A phenylalanine on a strand of small ribosomal subunit protein bS16 offers a binder a greasy foothold, within a site rich in arginines and lysines. This protein is the target of an 88-residue helical minibinder. Every structure and binding change here is a computed prediction, not an observation.

Target sequence: MLRIRLTRVGKRNNSHFRVVVAEHSRPVKGKFLELLGTYNPIKKDIVLNKERIAHWISNGAAPSQTVARLLKNNGMEGMEKFIKHVTFTKKTEEAAA

Starting binder: DMTIDEFFDRIYEAYDKKLSKEEIFNMYLNFFNKQVKKGKYDESAKFMFMMIMEDEDIFDYAFENIDLFSKKGRKKFLELYKEFVLEQ

Backbone model:
């Protein structure tokens, strides 16, 4: 199964994520088919190759929930179907308060 | 003190060795609680949270077992969830 997902790269003071398409569903260090962008959650810098991402999705790749949220917030339509909405339990709501 | 780079090297090794979701979650839990105990979060908490979210099994397990976090750790984890999910 093809996934579009984040992988962590870089060292302590240059750490960021790559957005990649790969053949596995879990975050593992290793091979990917194509680099599709970068995301730094600290600096909030994001680079997305939306054309290539759309290509892979149209050919059956599934973005992770995290990537789908990033794509949606950056103007890509049709991402809602990949996003899981977590219903907070009473326990988690109390912890969040 | 283990650096965030060393920690993630161990996380990737755990995936390569096919450790269970419980085992991998406990690695995240122990590191996260230690960072919180130091009295200051750094940017590593955001990377750790994002990596947890990338693995749906770990993410679900974390919410099912939210009480295993320290009180401060639990608040920070849920704060990060609100920040990322709301995306404001």
């Amino acid at each position: 199964m093809l996934r579009i997902r984040l992988t962590r790269v870089g060292k302590r003071n240059n750490s960021h994520f790559r957005v990649v398409v790969a053949e596995h569903s879990r975050p593992v260090k290793g091979k990917f088919l194509e680099l599709l962008g970068t995301y730094n959650p600290i600096k909030k810098d994001i680079v997305l190759n939306k054309e290539r991402i759309a290509h892979w999705i149209s050919n059956g790749a599934a973005p992770s929930q995290t990537v789908a949220r990033l794509l949606k917030n950056n103007g890509m339509e049709g991402m809602e179907k990949f996003i899981k909405h977590v219903t907070f339990t009473k326990k988690t709501e109390e912890a969040a308060a | 003190d283990m650096t965030i780079d060393e920690f993630f090297d161990r996380i990737y090794e755990a995936y390569d060795k096919k450790l269970s979701k419980e085992e991998i979650f406990n690695m995240y839990l122990n590191f996260f609680n230690k960072q919180v105990k130091k009295g200051k979060y750094d940017e590593s908490a955001k990377f750790m949270f994002m990596m947890i979210m990338e693995d749906e099994d770990i993410f679900d397990y974390a919410f099912e077992n939210i009480d295993l976090f320290s009180k401060k750790g639990r608040k920070k984890f849920l704060e990060l969830y609100k920040e990322f999910v709301l995306e404001q």

At the start, the binder's helix 3 lies across target Phe17, Ile42 and Thr66. Helix 1 meets target Arg8 and Lys29, while helices 4 and 5 reach target Arg69 and the stretch from Lys84 to Ala96. Each candidate makes replacements in the parent sequence, meaning the best binder so far.

Q: Would p.Asp5Ser/p.Phe84Tyr tighten or loosen the grip on the target?

A: Loosen it greatly, the model predicts, so the parent sequence stays. In helix 1, binder Asp5 forms a salt bridge with target Arg8, which neutral serine cannot do. In helix 5, binder Phe84 rests against target Thr66 and Arg69. The candidate cannot be placed reliably, so its own contacts are unknown.

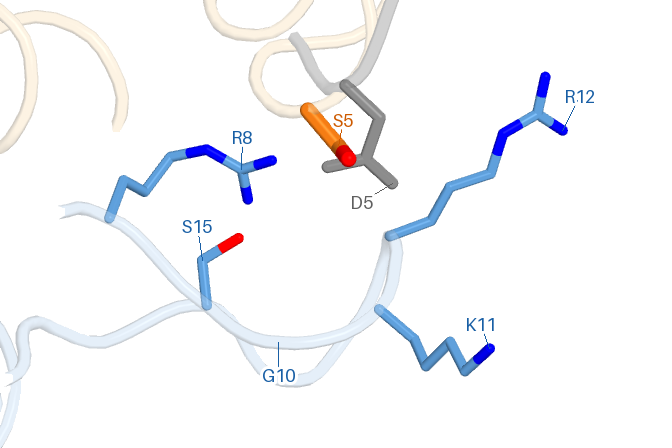
The replacement p.Asp5Ser, with the old side chain gray, the new one orange, and target residues including Arg8, Lys11 and Arg12 blue. The close-ups each come from a single predicted structure, whose polar contacts are dashed; a bond that most other predictions lack is treated as absent in the text.

Q: Does p.Glu43Asp/p.Phe47Met make this binder stickier to the target?

A: Yes, stickier by prediction, and it becomes the parent sequence. In helix 3, binder Asp43 still touches target Ile42. Binder Met47 keeps the old ring's contacts with target Ser15, His16, Phe17, Pro41 and Ile42, and adds Arg8. A flexible hydrophobic chain may fit this patch better, though neither replacement is tested alone.

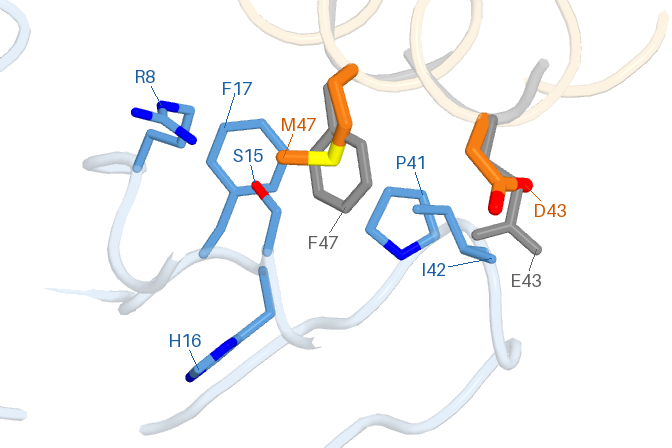
The replacements p.Glu43Asp/p.Phe47Met, with target Arg8, Phe17, Pro41 and Ile42.

Q: What is your verdict on p.Ala45Leu/p.Met53Glu/p.Glu56Gln: tighter, looser, or same binding?

A: Tighter, as modelled, and all three are carried forward. Like the methionine, binder Glu53 touches target Thr66, but it also meets Gln65 and forms a salt bridge with Arg69. Binder Gln56 lies against target Gln65 and Lys84, where glutamate only grazed Gln65. Binder position 45 has no steady contact either way. The new charge pair plausibly contributes, but cannot take sole credit.

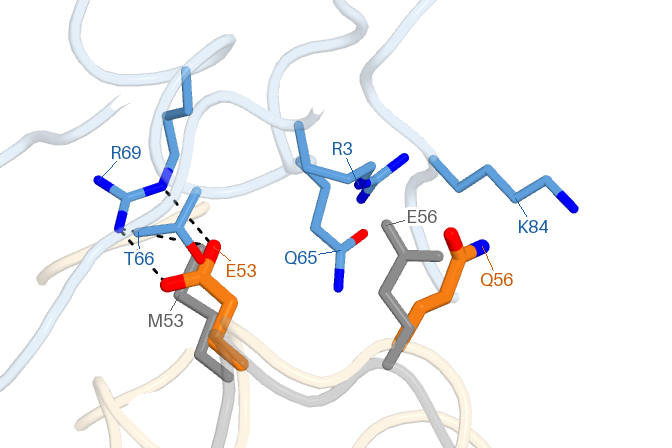
The replacements p.Met53Glu/p.Glu56Gln, with target Gln65, Thr66, Arg69 and Lys84.

Q: What verdict would you give p.Asp43Glu/p.Glu54Arg for binding the target?

A: Unfavourable; predicted binding drops sharply, and no dependable complex emerges. Binder position 43 merely regains its starting residue. Binder Glu54, however, hydrogen-bonds to target Ser64, Thr66 and the Leu6 backbone, beside Arg5. Arginine probably disrupts this network, being larger, positive and a hydrogen-bond donor.

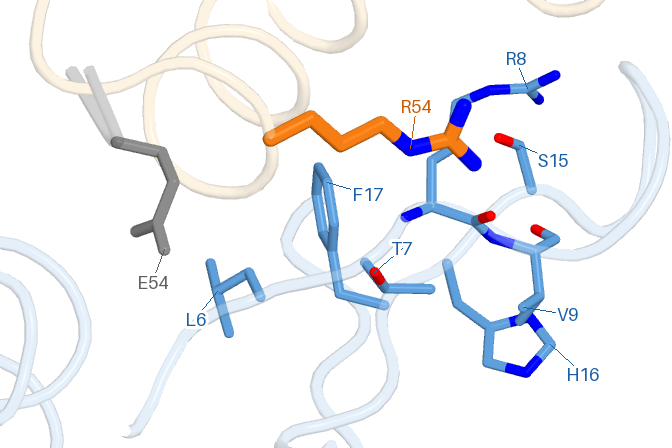
The replacement p.Glu54Arg laid onto the parent's pose, with target Leu6, Arg8 and Phe17.

Q: How would you characterise the binding outcome of p.Phe84Val/p.Val85Arg?

A: Impaired binding is predicted, so neither is kept. Binder Val84 retains a backbone hydrogen bond to target Arg69 but loses the ring's contact with Pro41. Binder Arg85 gains hydrogen bonds to target Gln65 and the Lys84 backbone, yet puts positive charge near Arg69, where valine nestled. Repulsion and lost packing may outweigh the new bonds.

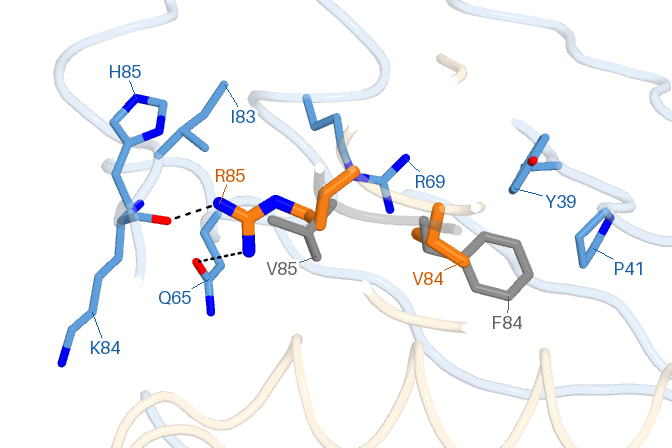
The replacements p.Phe84Val/p.Val85Arg, with target Pro41, Gln65, Arg69 and Lys84.

Q: Does p.Asp9Ser/p.Glu54Asp favour binding or disfavour it?

A: Favours it, by computation, giving a new parent sequence. Binder Ser9 gives up only a faint contact with target Lys29. Binder Asp54 keeps the hydrogen bonds to target Ser64 and the Leu6 backbone. Its side chain now rests against target Thr66 without bonding to it, while binder Glu53 picks up such a bond. The shorter acid may let these neighbours share the site better, although Ser9 could also matter.

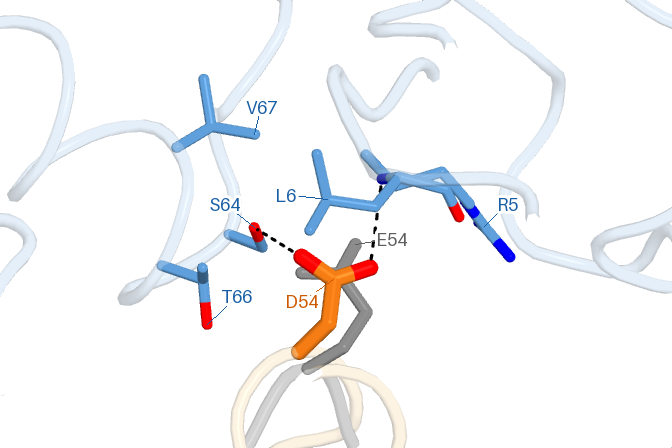
The replacement p.Glu54Asp, with target Arg5, Leu6, Ser64 and Thr66.

Q: Would p.Met51Glu/p.Val85Lys tighten or loosen the grip on the target?

A: Loosen it considerably, in the model, and both are dropped. Binder Glu51 still touches target Phe17, but sets a charge where methionine offered a nonpolar surface. Binder Lys85 only brushes target Arg69, valine's former partner. Stripping water from an acid and bringing like charges together are both plausible costs.

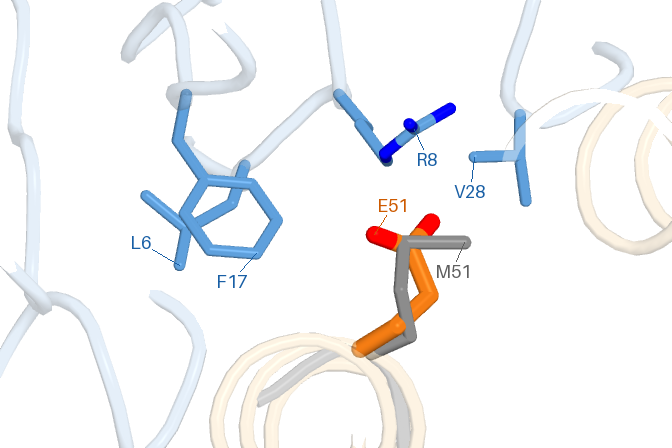
The replacement p.Met51Glu, with target Leu6, Arg8, Phe17 and Val28.

Q: Does p.Phe8Ser/p.Asp54Glu make this binder stickier to the target?

A: No, it is predicted to be far less sticky, with no trustworthy placement. Binder Phe8 leans on target Arg8, and serine has little surface to offer in its place. Since glutamate serves at binder position 54 in earlier parent sequences, the lost ring is the likelier culprit.

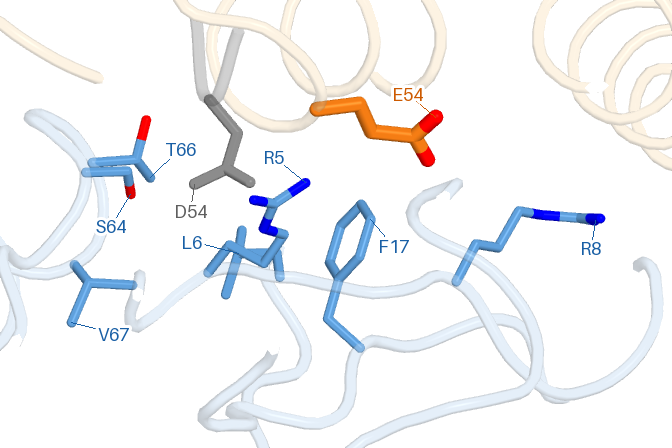
The replacement p.Asp54Glu laid onto the parent's pose, with target Leu6, Ser64 and Thr66.

Q: Is your verdict on p.Phe8Leu/p.Phe59Val tighter, looser, or same binding?

A: Much looser, as computed, and the bound arrangement is uncertain. In the parent sequence, binder Phe8 meets target Arg8, while binder Phe59 in helix 4 covers target Gln65 and Val86. Both replacements remain hydrophobic, suggesting that size or ring shape matters at one position or both.

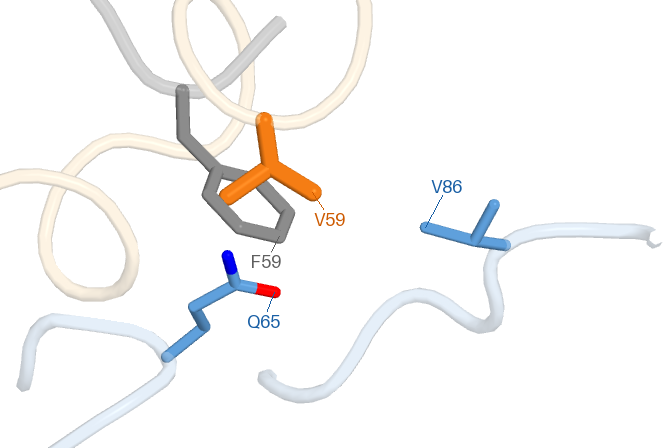
The replacement p.Phe59Val, with target Gln65 and Val86.

Q: What verdict would you give p.Met47Arg/p.Leu78Phe for binding the target?

A: Unfavourable; expected binding falls steeply, without a convincing complex. Arginine at binder position 47 would bring charge to methionine's patch on target Phe17, close to positive Arg8. Phenylalanine may also crowd the spot where binder Leu78 meets target Thr92 and Ala95.

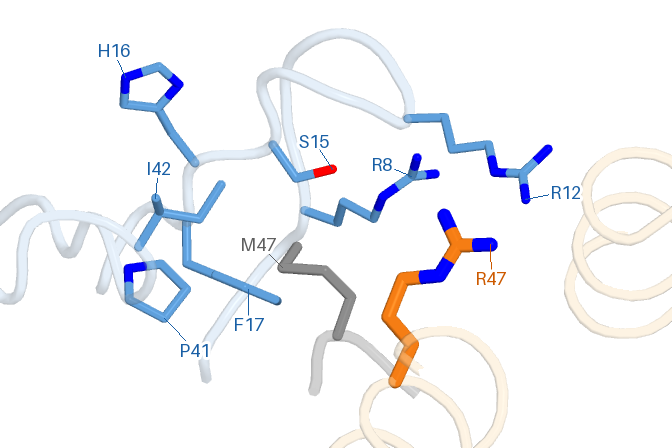
The replacement p.Met47Arg, with target Arg8, His16, Phe17 and Ile42.

Q: How would you characterise the binding outcome of p.Asp54Ser/p.Phe84Tyr?

A: Severely impaired binding, by prediction. Binder Ser54 loses aspartate's hydrogen bonds and just skims target Leu6. Binder Tyr84 still meets target Pro41, but its backbone no longer bonds to Arg69. Serine seems too short, and lacks the charge, to stand in for the acid, though tyrosine may share the blame.

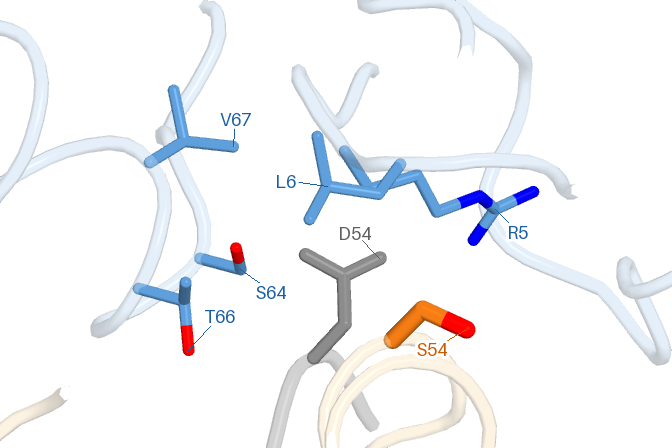
The replacement p.Asp54Ser, with target Arg5, Leu6, Ser64 and Thr66.

Q: Does p.Met47Trp/p.Ile66Gln favour binding or disfavour it?

A: Strongly disfavours it, the model says. Binder Trp47 touches the same target residues as methionine, and binder position 66 trades a glancing contact with target Thr92 for packing against Phe88. Elsewhere, contacts both come and go, with binder Tyr12 losing its packing against target Arg8. The contacts do not readily explain so large a loss.

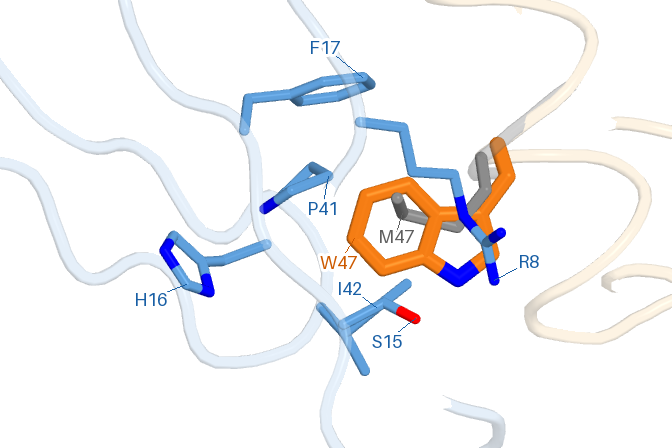
The replacement p.Met47Trp, with target Arg8, Phe17, Pro41 and Ile42.

Q: Would p.Glu53Tyr/p.Asp54His tighten or loosen the grip on the target?

A: Loosen it markedly, by prediction, leaving no credible binding geometry. Binder Glu53 pairs with target Arg69, and binder Asp54 bonds to target Ser64 and the Leu6 backbone. Exchanging both acids for rings probably spoils the match in charge as well as shape.

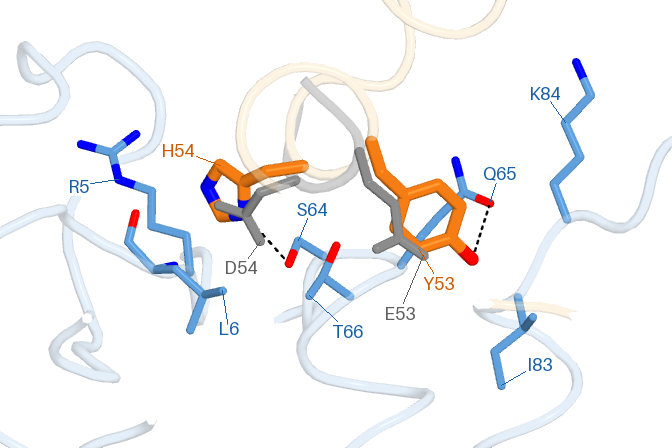
The replacements p.Glu53Tyr/p.Asp54His, with target Leu6, Ser64, Gln65 and Thr66.

Q: Does p.Asp5Leu/p.Asp16Glu/p.Asp54Glu make this binder stickier to the target?

A: No, much less sticky, as modelled. Binder Leu5 touches target Lys11 and Arg12 but forfeits the salt bridge to Arg8, and binder Glu16 has a weaker contact with target Pro27. Binder Glu54 recovers its side-chain bond to target Thr66 as binder Glu53 loses its own. The missing salt bridge may well matter, since the candidate with serine at position 5 also fares badly.

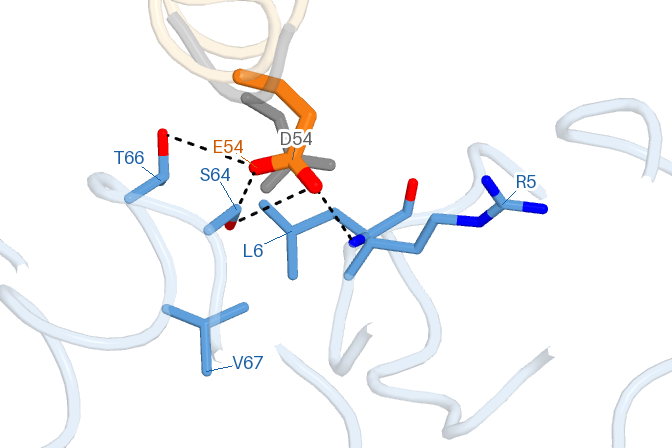
The replacement p.Asp54Glu, with target Arg5, Leu6, Ser64 and Thr66.

Q: Your verdict on p.Phe8Leu/p.Asp54Ser: tighter, looser, or same binding?

A: Far looser, in the prediction, and the binder shifts on the target. Binder Leu8 still meets target Arg8, while binder Ser54 touches target Leu6 without aspartate's hydrogen bonds. Binder Glu53 gains a bond to target Ser64, but loses its backbone bonds to Gln65 and Thr66 and its bridge to Arg69. The acid at position 54 may therefore help seat its neighbour.

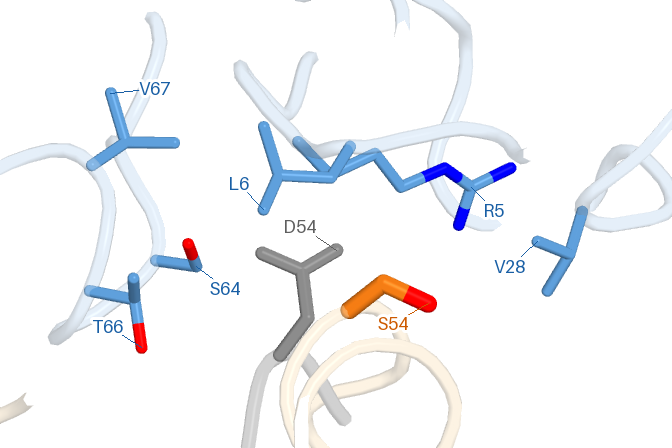
The replacement p.Asp54Ser, with target Leu6, Val28, Ser64 and Thr66.

Q: What verdict would you give p.Asp54Leu/p.Gln88Met for binding the target?

A: Unfavourable; computed binding goes far down, and the docking is unreliable. Binder Gln88, at the chain's end, hardly reaches target Asn73, so suspicion falls on binder position 54. Leucine branches like aspartate, but its side chain cannot hydrogen-bond to target Ser64 or the Leu6 backbone.

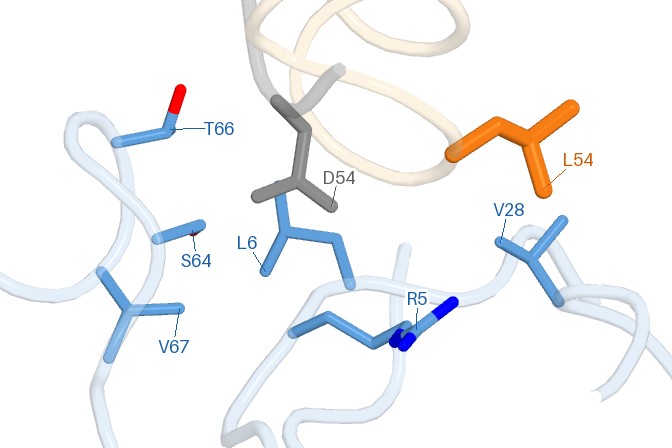
The replacement p.Asp54Leu laid onto the parent's pose, with target Leu6, Ser64 and Thr66.

Q: How would you characterise the binding outcome of p.Asp54Ser/p.Val85Gln?

A: Greatly impaired binding is expected, with no clear complex to inspect. Serine again removes the binder's acid beside target Ser64, while glutamine replaces a compact nonpolar contact against target Arg69. The result agrees with the other Ser54 candidates, though each carries a second replacement.

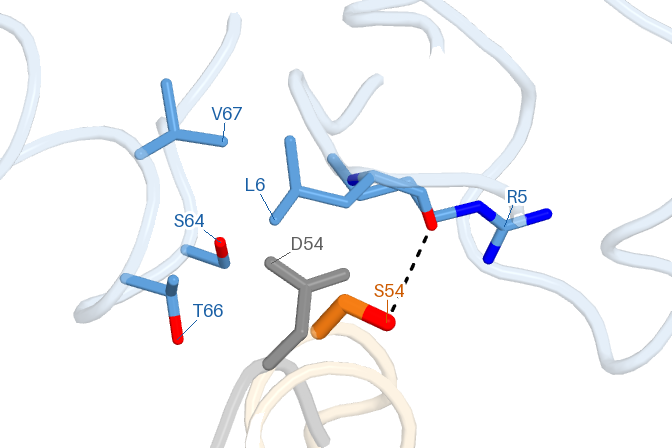
The replacement p.Asp54Ser, with target Arg5, Leu6, Ser64 and Val67.

The best design overall is the sixth candidate, which carries p.Asp9Ser/p.Glu43Asp/p.Ala45Leu/p.Phe47Met/p.Met53Glu/p.Glu54Asp/p.Glu56Gln. It is predicted to bind far better than the start, and its interface is modelled with confidence.

Final binder: DMTIDEFFSRIYEAYDKKLSKEEIFNMYLNFFNKQVKKGKYDDSLKMMFMMIEDDQDIFDYAFENIDLFSKKGRKKFLELYKEFVLEQ

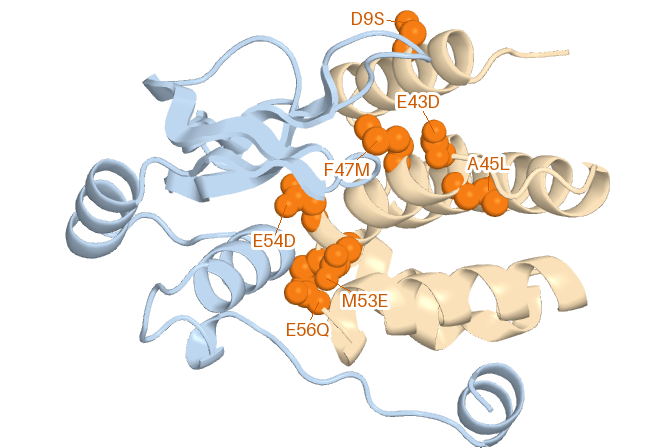
The final complex, with the target pale blue, the binder pale orange, and side chains that differ from the start as orange spheres.

Because replacements always come in groups, the lessons for single positions are inferences. In the binder's helix 3, the predictions favour an acid at 54, aspartate in the best design, to bond with target Ser64 and the Leu6 backbone. They favour glutamate at binder position 53, facing target Thr66 and Arg69, and flexible, nonpolar methionines at binder positions 47 and 51, over target Phe17. Around this centre, they favour binder Asp5 and Phe8 against target Arg8, binder Phe59 against target Val86, binder Phe84 against target Pro41, and compact binder Val85 beside target Arg69.

On the binder, the predictions argue against any non-acidic residue tried at 54, arginine or tryptophan at 47, an acid at 51, and positive charge at 85. They also discourage giving up the acid at 5 or the aromatic ring at 8.